Side-chain changes in a minibinder against a tick RNA-binding domain-containing protein

The target was an RNA-binding domain-containing protein from ticks (Ixodoidea), with the sequence: MLKFAISDLLILGQRLCASGDKFLGGDGTYVQNGYIYASLAGLIKILRQKDMKTLVEVQRCTSQNVPAPGNIVTVKVTSVTPRFCKCSILAIEECELWEPFRGIIRKEDVRELEKDTVEMHKSYRTGDIVLARVISIGDALSYYLSTAENKLGVVVAVGPLGIPMVPVSWTAMQCPVSSIREFRKVAKLGPVT

The starting design, an 81-residue minibinder, had the sequence: PSREKREIIRKIMDKFDFIASKYAGFMSPSAISEVIRYFLRFLRIDVPEDASKEEIIRELSKRSLDDLKMVYLILKFLFPN

Co-folded model of the target and the binder:
Amino acid sequence: MLKFAISDLLILGQRLCASGDKFLGGDGTYVQNGYIYASLAGLIKILRQKDMKTLVEVQRCTSQNVPAPGNIVTVKVTSVTPRFCKCSILAIEECELWEPFRGIIRKEDVRELEKDTVEMHKSYRTGDIVLARVISIGDALSYYLSTAENKLGVVVAVGPLGIPMVPVSWTAMQCPVSSIREFRKVAKLGPVT
Amino acid sequence: PSREKREIIRKIMDKFDFIASKYAGFMSPSAISEVIRYFLRFLRIDVPEDASKEEIIRELSKRSLDDLKMVYLILKFLFPN
């Protein structure tokens, strides 16, 4: 049985658990004499797999990473009100965070033009995955975020069936099963060099 | 390709397999392909509906490690298994 908390720092060569039908060693581990060991210093990460198996990994400690103005962050929308959207910052650039930070997208920060006609419920919904830029460090342990760039906004929406929705226009996502469309501030999939 | 790049590509393909398996009773193969091809477009990959796994892996191998990591993070946050 794994007893490690996410805050536990592991050292090189530390024995983690027995290797077998239920536990597999992944990144940052090695198997020796039927046991899984840490192959680098870091934090334990537990991933459930199909077939009742659990993947055990060790990830280098990056606890010094915090959002900063100018960073592009990946967030999940947690609540939407008429004036702002609350979200959980899950990654900074390409680096996943072990502990999420809180973010806020204000109505004026949804898009660059026609800010006074923005409707928050037509821009984001709870559960959406959004790309945003950190614009400032806010009060109350929150970061102010913006999607006022064409490449920023909702990249994946979750529809009423729990199925990922894909964009059909600049302002709408569509469920590929039901063909239902919903308004979103859609991140433009533009040319990439 | 580097060992890290091969590993991230494998993880991406595992997520695509998971999507296909999870929705096999709910969605047509065409609809599943549409979802998968949408994630590939983040990487500027445009493949036909019937593209093989080898074709997709070959296209993924042409992309930068950072771009692959970003797509994988999105997939991971949506499908945490």

All structures and binding outcomes described here were computed rather than measured.

The first trial made the change L73->F in helix 4 of the binder, and the variant was predicted to bind far less avidly than the starting design, which served as the initial baseline. L73 had rested against target E94 and E96. With phenylalanine, the binder could not be placed reliably on the target, so the new contacts were unknown. The rigid ring may have been too bulky for the space that leucine occupied.

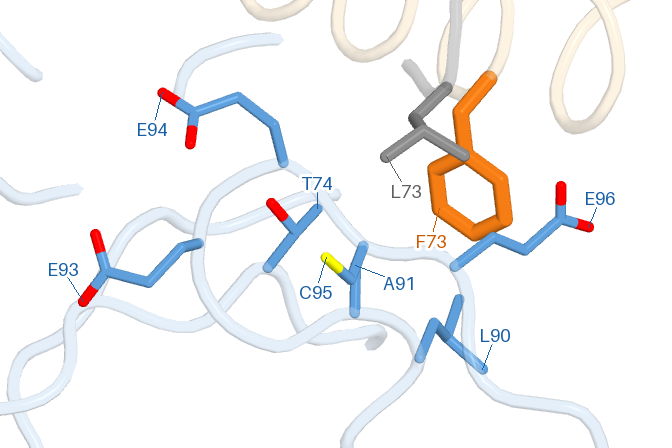
Binder change L73->F is shown with the old side chain in gray, the new one in orange, and nearby target residues, including A91, E94 and E96, in blue. Here and below, any dashes link polar atoms that lie close in one sampled model; some don't hold up in repeat predictions, and the text doesn't count them.

The second trial, F77->Y in the same helix, gave a variant that bound more weakly in the prediction. Binder F77 had sat among target T74, L90, A91 and E96, whereas the tyrosine variant had no dependable binding arrangement. Tyrosine adds only a hydroxyl, which suggested that this partly hydrophobic site lacked either the room or a hydrogen-bond partner for it.

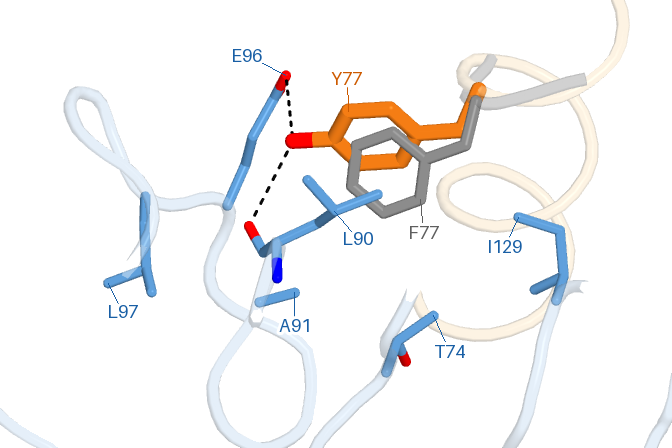
Binder change F77->Y is shown with target T74, L90, A91, E96, L97 and I129.

With M27->W, in a binder loop, the design in the third trial was computed to hold the target less firmly. Methionine had lain against target I163, P176 and V177, but the variant's position on the target was uncertain. A flexible chain can follow an uneven nonpolar surface, and the broad, flat indole was perhaps unable to do so.

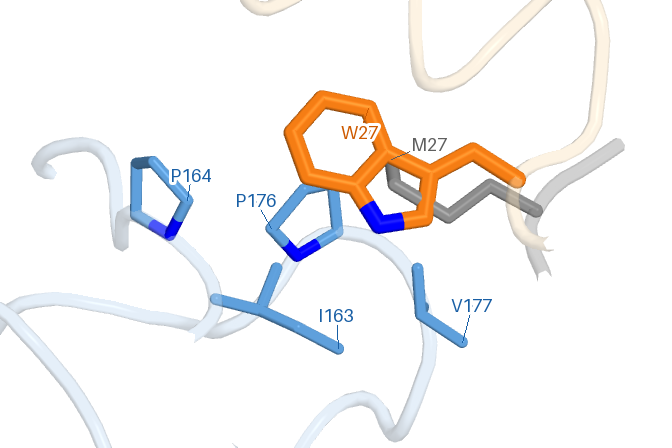
Binder change M27->W is shown beside target I163, P164, P176 and V177.

The fourth trial introduced R44->F in another binder loop, and the predicted hold was about as firm as that of the baseline. R44 had hydrogen-bonded to the backbone of target V192 and T193, while phenylalanine leaned on target G190 and P191. Either the polar and nonpolar contacts were of similar worth, or neither mattered much at this end of the target chain. Arginine was retained.

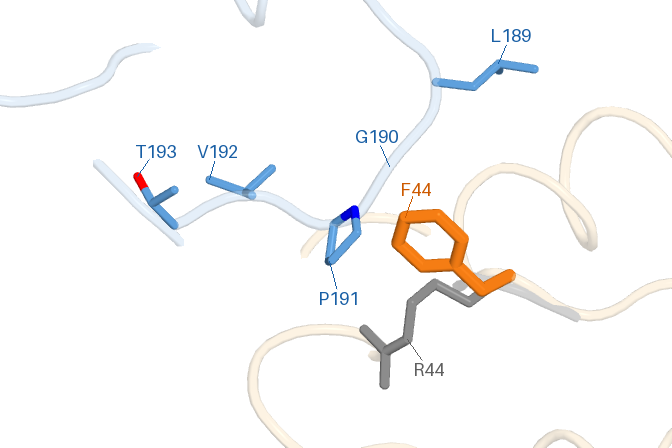
Binder change R44->F is shown along target residues L189 to T193.

In the fifth trial, V35->E in helix 2 greatly reduced the predicted affinity. Binder V35 had only grazed target P164, V166 and P176, yet no trustworthy complex emerged with glutamate in its place. A likely reason was the cost of stripping water from a carboxylate among nonpolar neighbours. Even a residue with little direct contact can be restricted by its surroundings.

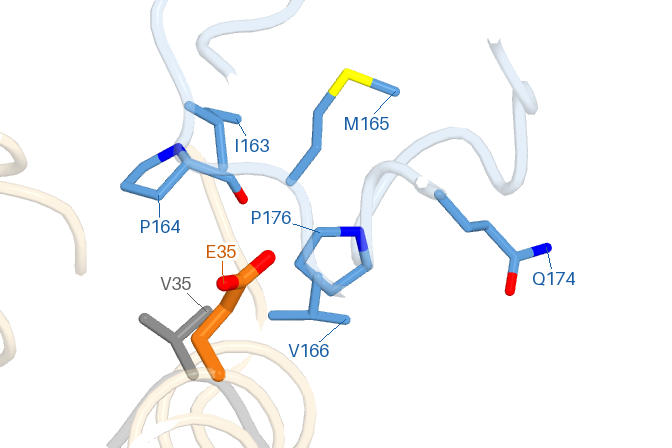
The binder's V35->E variant is laid onto the earlier design's pose, with target I163, P164, M165, V166, Q174 and P176.

The binder with R44->D, in the sixth trial, was expected to bind about as avidly as the baseline. Aspartate gave up the hydrogen bonds to the backbone of target V192 and T193 and merely brushed target P191. That even a charge reversal was tolerated implied that those bonds contributed little. The starting design remained the baseline.

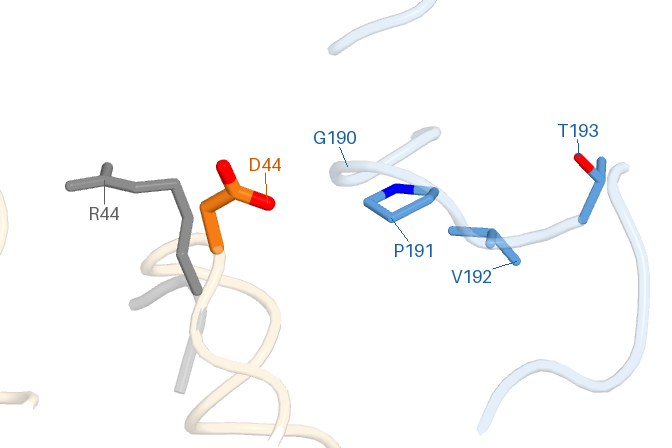
Binder change R44->D is shown near target G190, P191, V192 and T193.

The seventh trial made the change D66->K in helix 4, and the variant was modelled as binding far more strongly. Binder D66 had pressed its negative charge close to that of target E94. Lysine lay against both target E93 and E94 and formed a salt bridge with E93. Elsewhere, binder M70 gained contact with target E94, and binder A31 lost contact with target P176. The gain most plausibly came from turning repulsion into attraction at this acidic loop. This variant became the baseline.

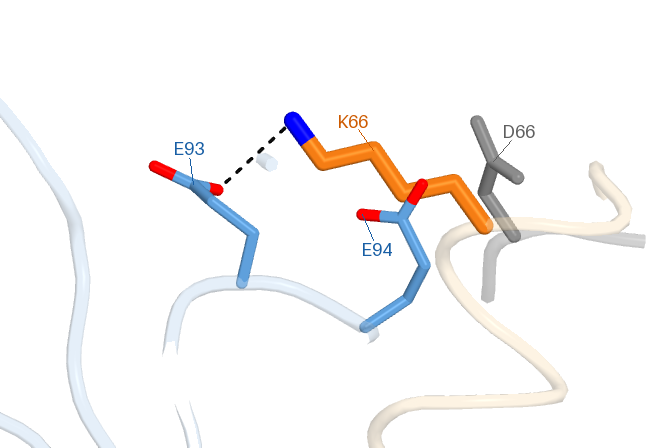
Binder change D66->K is shown with target E93 and E94.

With L73->T, in the eighth trial, the binder was predicted to hold the target much less firmly than the new baseline. Where leucine had rested on target E94 and E96, threonine scarcely reached target A91 and E94. Binder F26, M70 and F77 also lost their respective contacts with target I163, E94 and T74. Since both a larger aromatic residue and a smaller polar one had fared poorly, the position appeared to need a medium-sized aliphatic side chain. Such a group can suit an acidic loop because glutamate has nonpolar carbons beneath its charged tip.

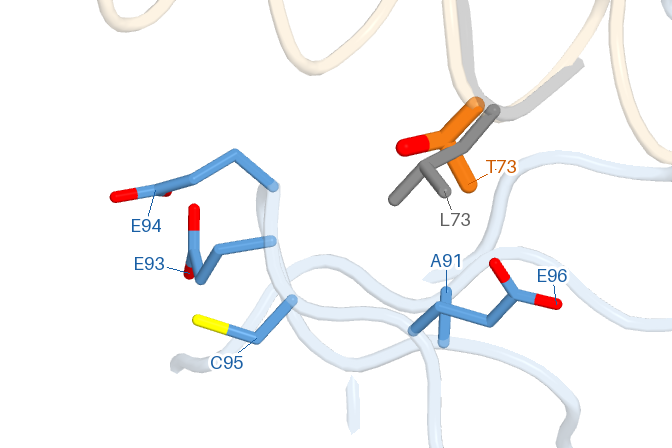
Binder change L73->T is shown with target A91 and residues E93 to E96.

The ninth trial introduced M70->K in helix 4, and the computed hold was looser than that of the baseline. Like methionine, the lysine lay against target E93 and E94, and it added a salt bridge with E93. However, binder K66 lost its own bridge to that glutamate. Binder E34 also parted from target V166, while a backbone hydrogen bond appeared between binder F77 and target K76. Binder K66 and K70, a helical turn apart, may have competed for the same partner, so that the extra charge only moved an existing interaction.

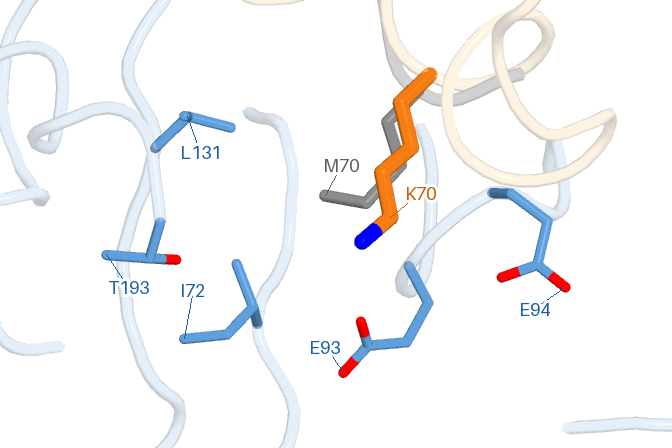
Binder change M70->K is shown among target I72, E93, E94, L131 and T193.

In the tenth trial, F42->L in helix 2 was roughly neutral for predicted affinity and was not carried forward. The ring had been seated on target V155 and L189, whereas leucine only skimmed these residues and target G190 and V192. Binder I74 gained contact with target I129, and binder F26 and M27 drew away from target I163. The thinner packing might have suggested a penalty, so the contacts did not readily explain the result.

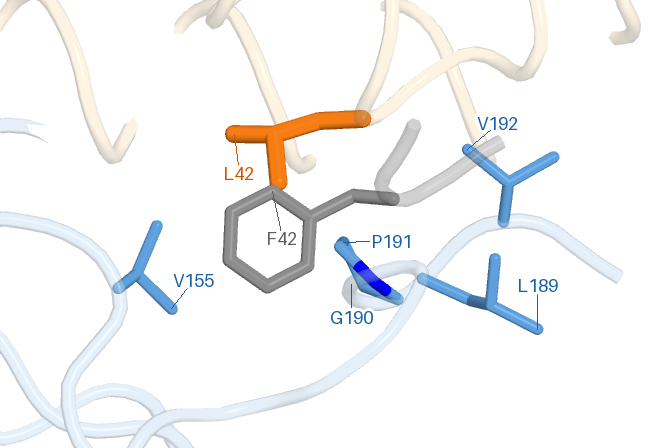
Binder change F42->L is shown with target V155 and residues L189 to V192.

The binder with the loop change A24->S, in the eleventh trial, was expected to bind about as avidly as the baseline. Neither residue made lasting contact with the target, so the added hydroxyl presumably had nothing there to engage or disturb. Alanine was kept.

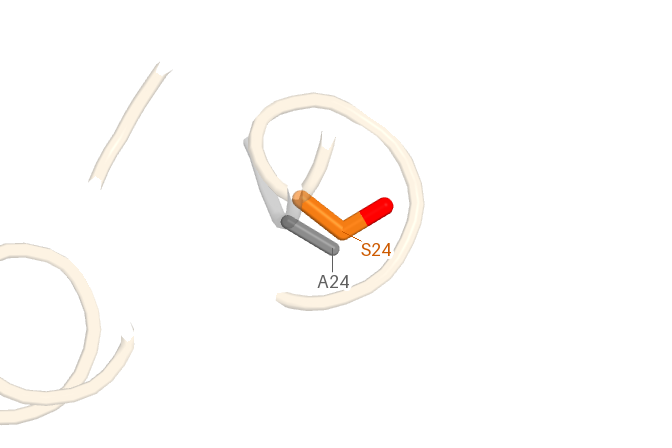
Binder change A24->S is shown with no target residue close enough to be drawn.

The twelfth trial, L78->G in helix 4, produced a variant predicted to bind far more strongly. In the baseline, L78 had pressed against target V156 and P164, while glycine made only glancing contact with target I129 and V156. New contacts formed elsewhere, between binder A31 and target P176, binder I74 and target L131, and binder F77 and target I129. Removing a hydrophobic side chain usually sacrifices packing, but this leucine may have propped the surfaces apart. Glycine's backbone freedom near the end of the helix could also have helped its neighbours settle. The change joined D66->K in the baseline.

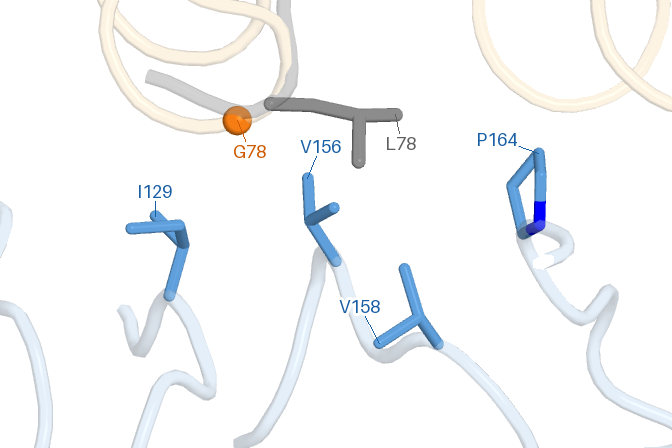
Binder change L78->G is shown with target I129, V156, V158 and P164.

With K69->R in helix 4, the binder in the thirteenth trial was modelled as holding the target about as firmly as this baseline. Both side chains lay alongside target E94 without forming a salt bridge. Charge and contact were conserved, which probably accounted for the similar outcome, and lysine stayed.

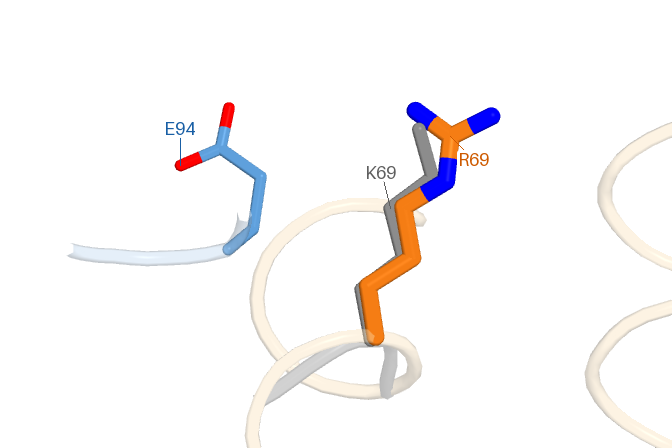
Binder change K69->R is shown beside target E94.

The fourteenth trial introduced R44->M, and the predicted hold was neither appreciably firmer nor looser. In this baseline, binder R44 no longer had a persistent partner on the target. Methionine reached target G190 and P191, as phenylalanine had, and was likewise not adopted. The similar results for basic, acidic, aromatic and flexible nonpolar residues suggested that this position was peripheral.

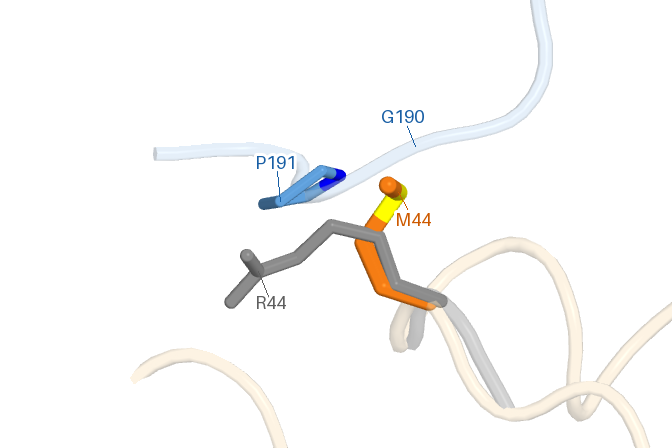
Binder change R44->M is shown near target G190 and P191.

In the fifteenth trial, K69->N left the computed affinity essentially unchanged. Asparagine kept the contact with target E94 despite being shorter and uncharged. Together with the arginine result, this suggested that positive charge mattered little at binder position 69, close as it was to the acidic loop. The baseline was left as it stood.

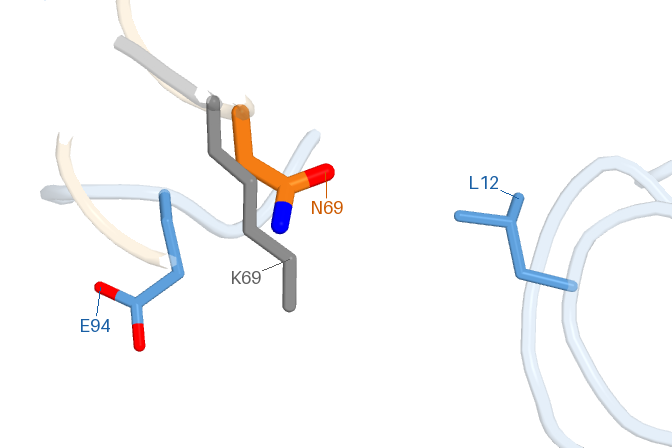
Binder change K69->N is shown with target L12 and E94.

The best design overall carried D66->K and L78->G and was predicted, with a confidently modelled interface, to bind far more strongly than the starting design. Its sequence was: PSREKREIIRKIMDKFDFIASKYAGFMSPSAISEVIRYFLRFLRIDVPEDASKEEIIRELSKRSLKDLKMVYLILKFGFPN

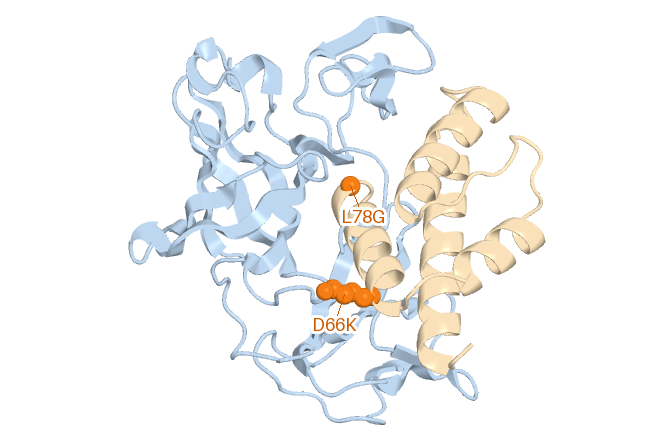
The whole final complex is shown with the target in pale blue, the binder in pale orange, and the changes D66->K and L78->G marked by orange spheres.

Taken together, the predictions favored a binder that covered the target's nonpolar surface and met its acidic loop with well-placed positive charge. On helix 4, that meant lysine at binder position 66 to pair with target E93, methionine rather than a further lysine at 70, and leucine at 73 against target E94 and E96. They also favored phenylalanine at 77, among target T74, L90, A91 and I129, with glycine rather than leucine beside it at 78. On the nonpolar patch around target I163, P164 and P176, they preferred flexible methionine at binder position 27 and small, uncharged valine at 35.

Other binder residues supported the final modelled interface but were never varied. Y38 hydrogen-bonded to the backbone of target V155, F39 and F79 covered target V156, I74 met target L131 and V155, and binder K76 formed salt bridges with target D27, E57 and E96. Binder positions 24, 42, 44 and 69 tolerated the changes tried. The predictions disfavored acidic residues at binder positions 35 and 66, bulky rings at 27 and 73, a short polar residue at 73, and an added hydroxyl at 77.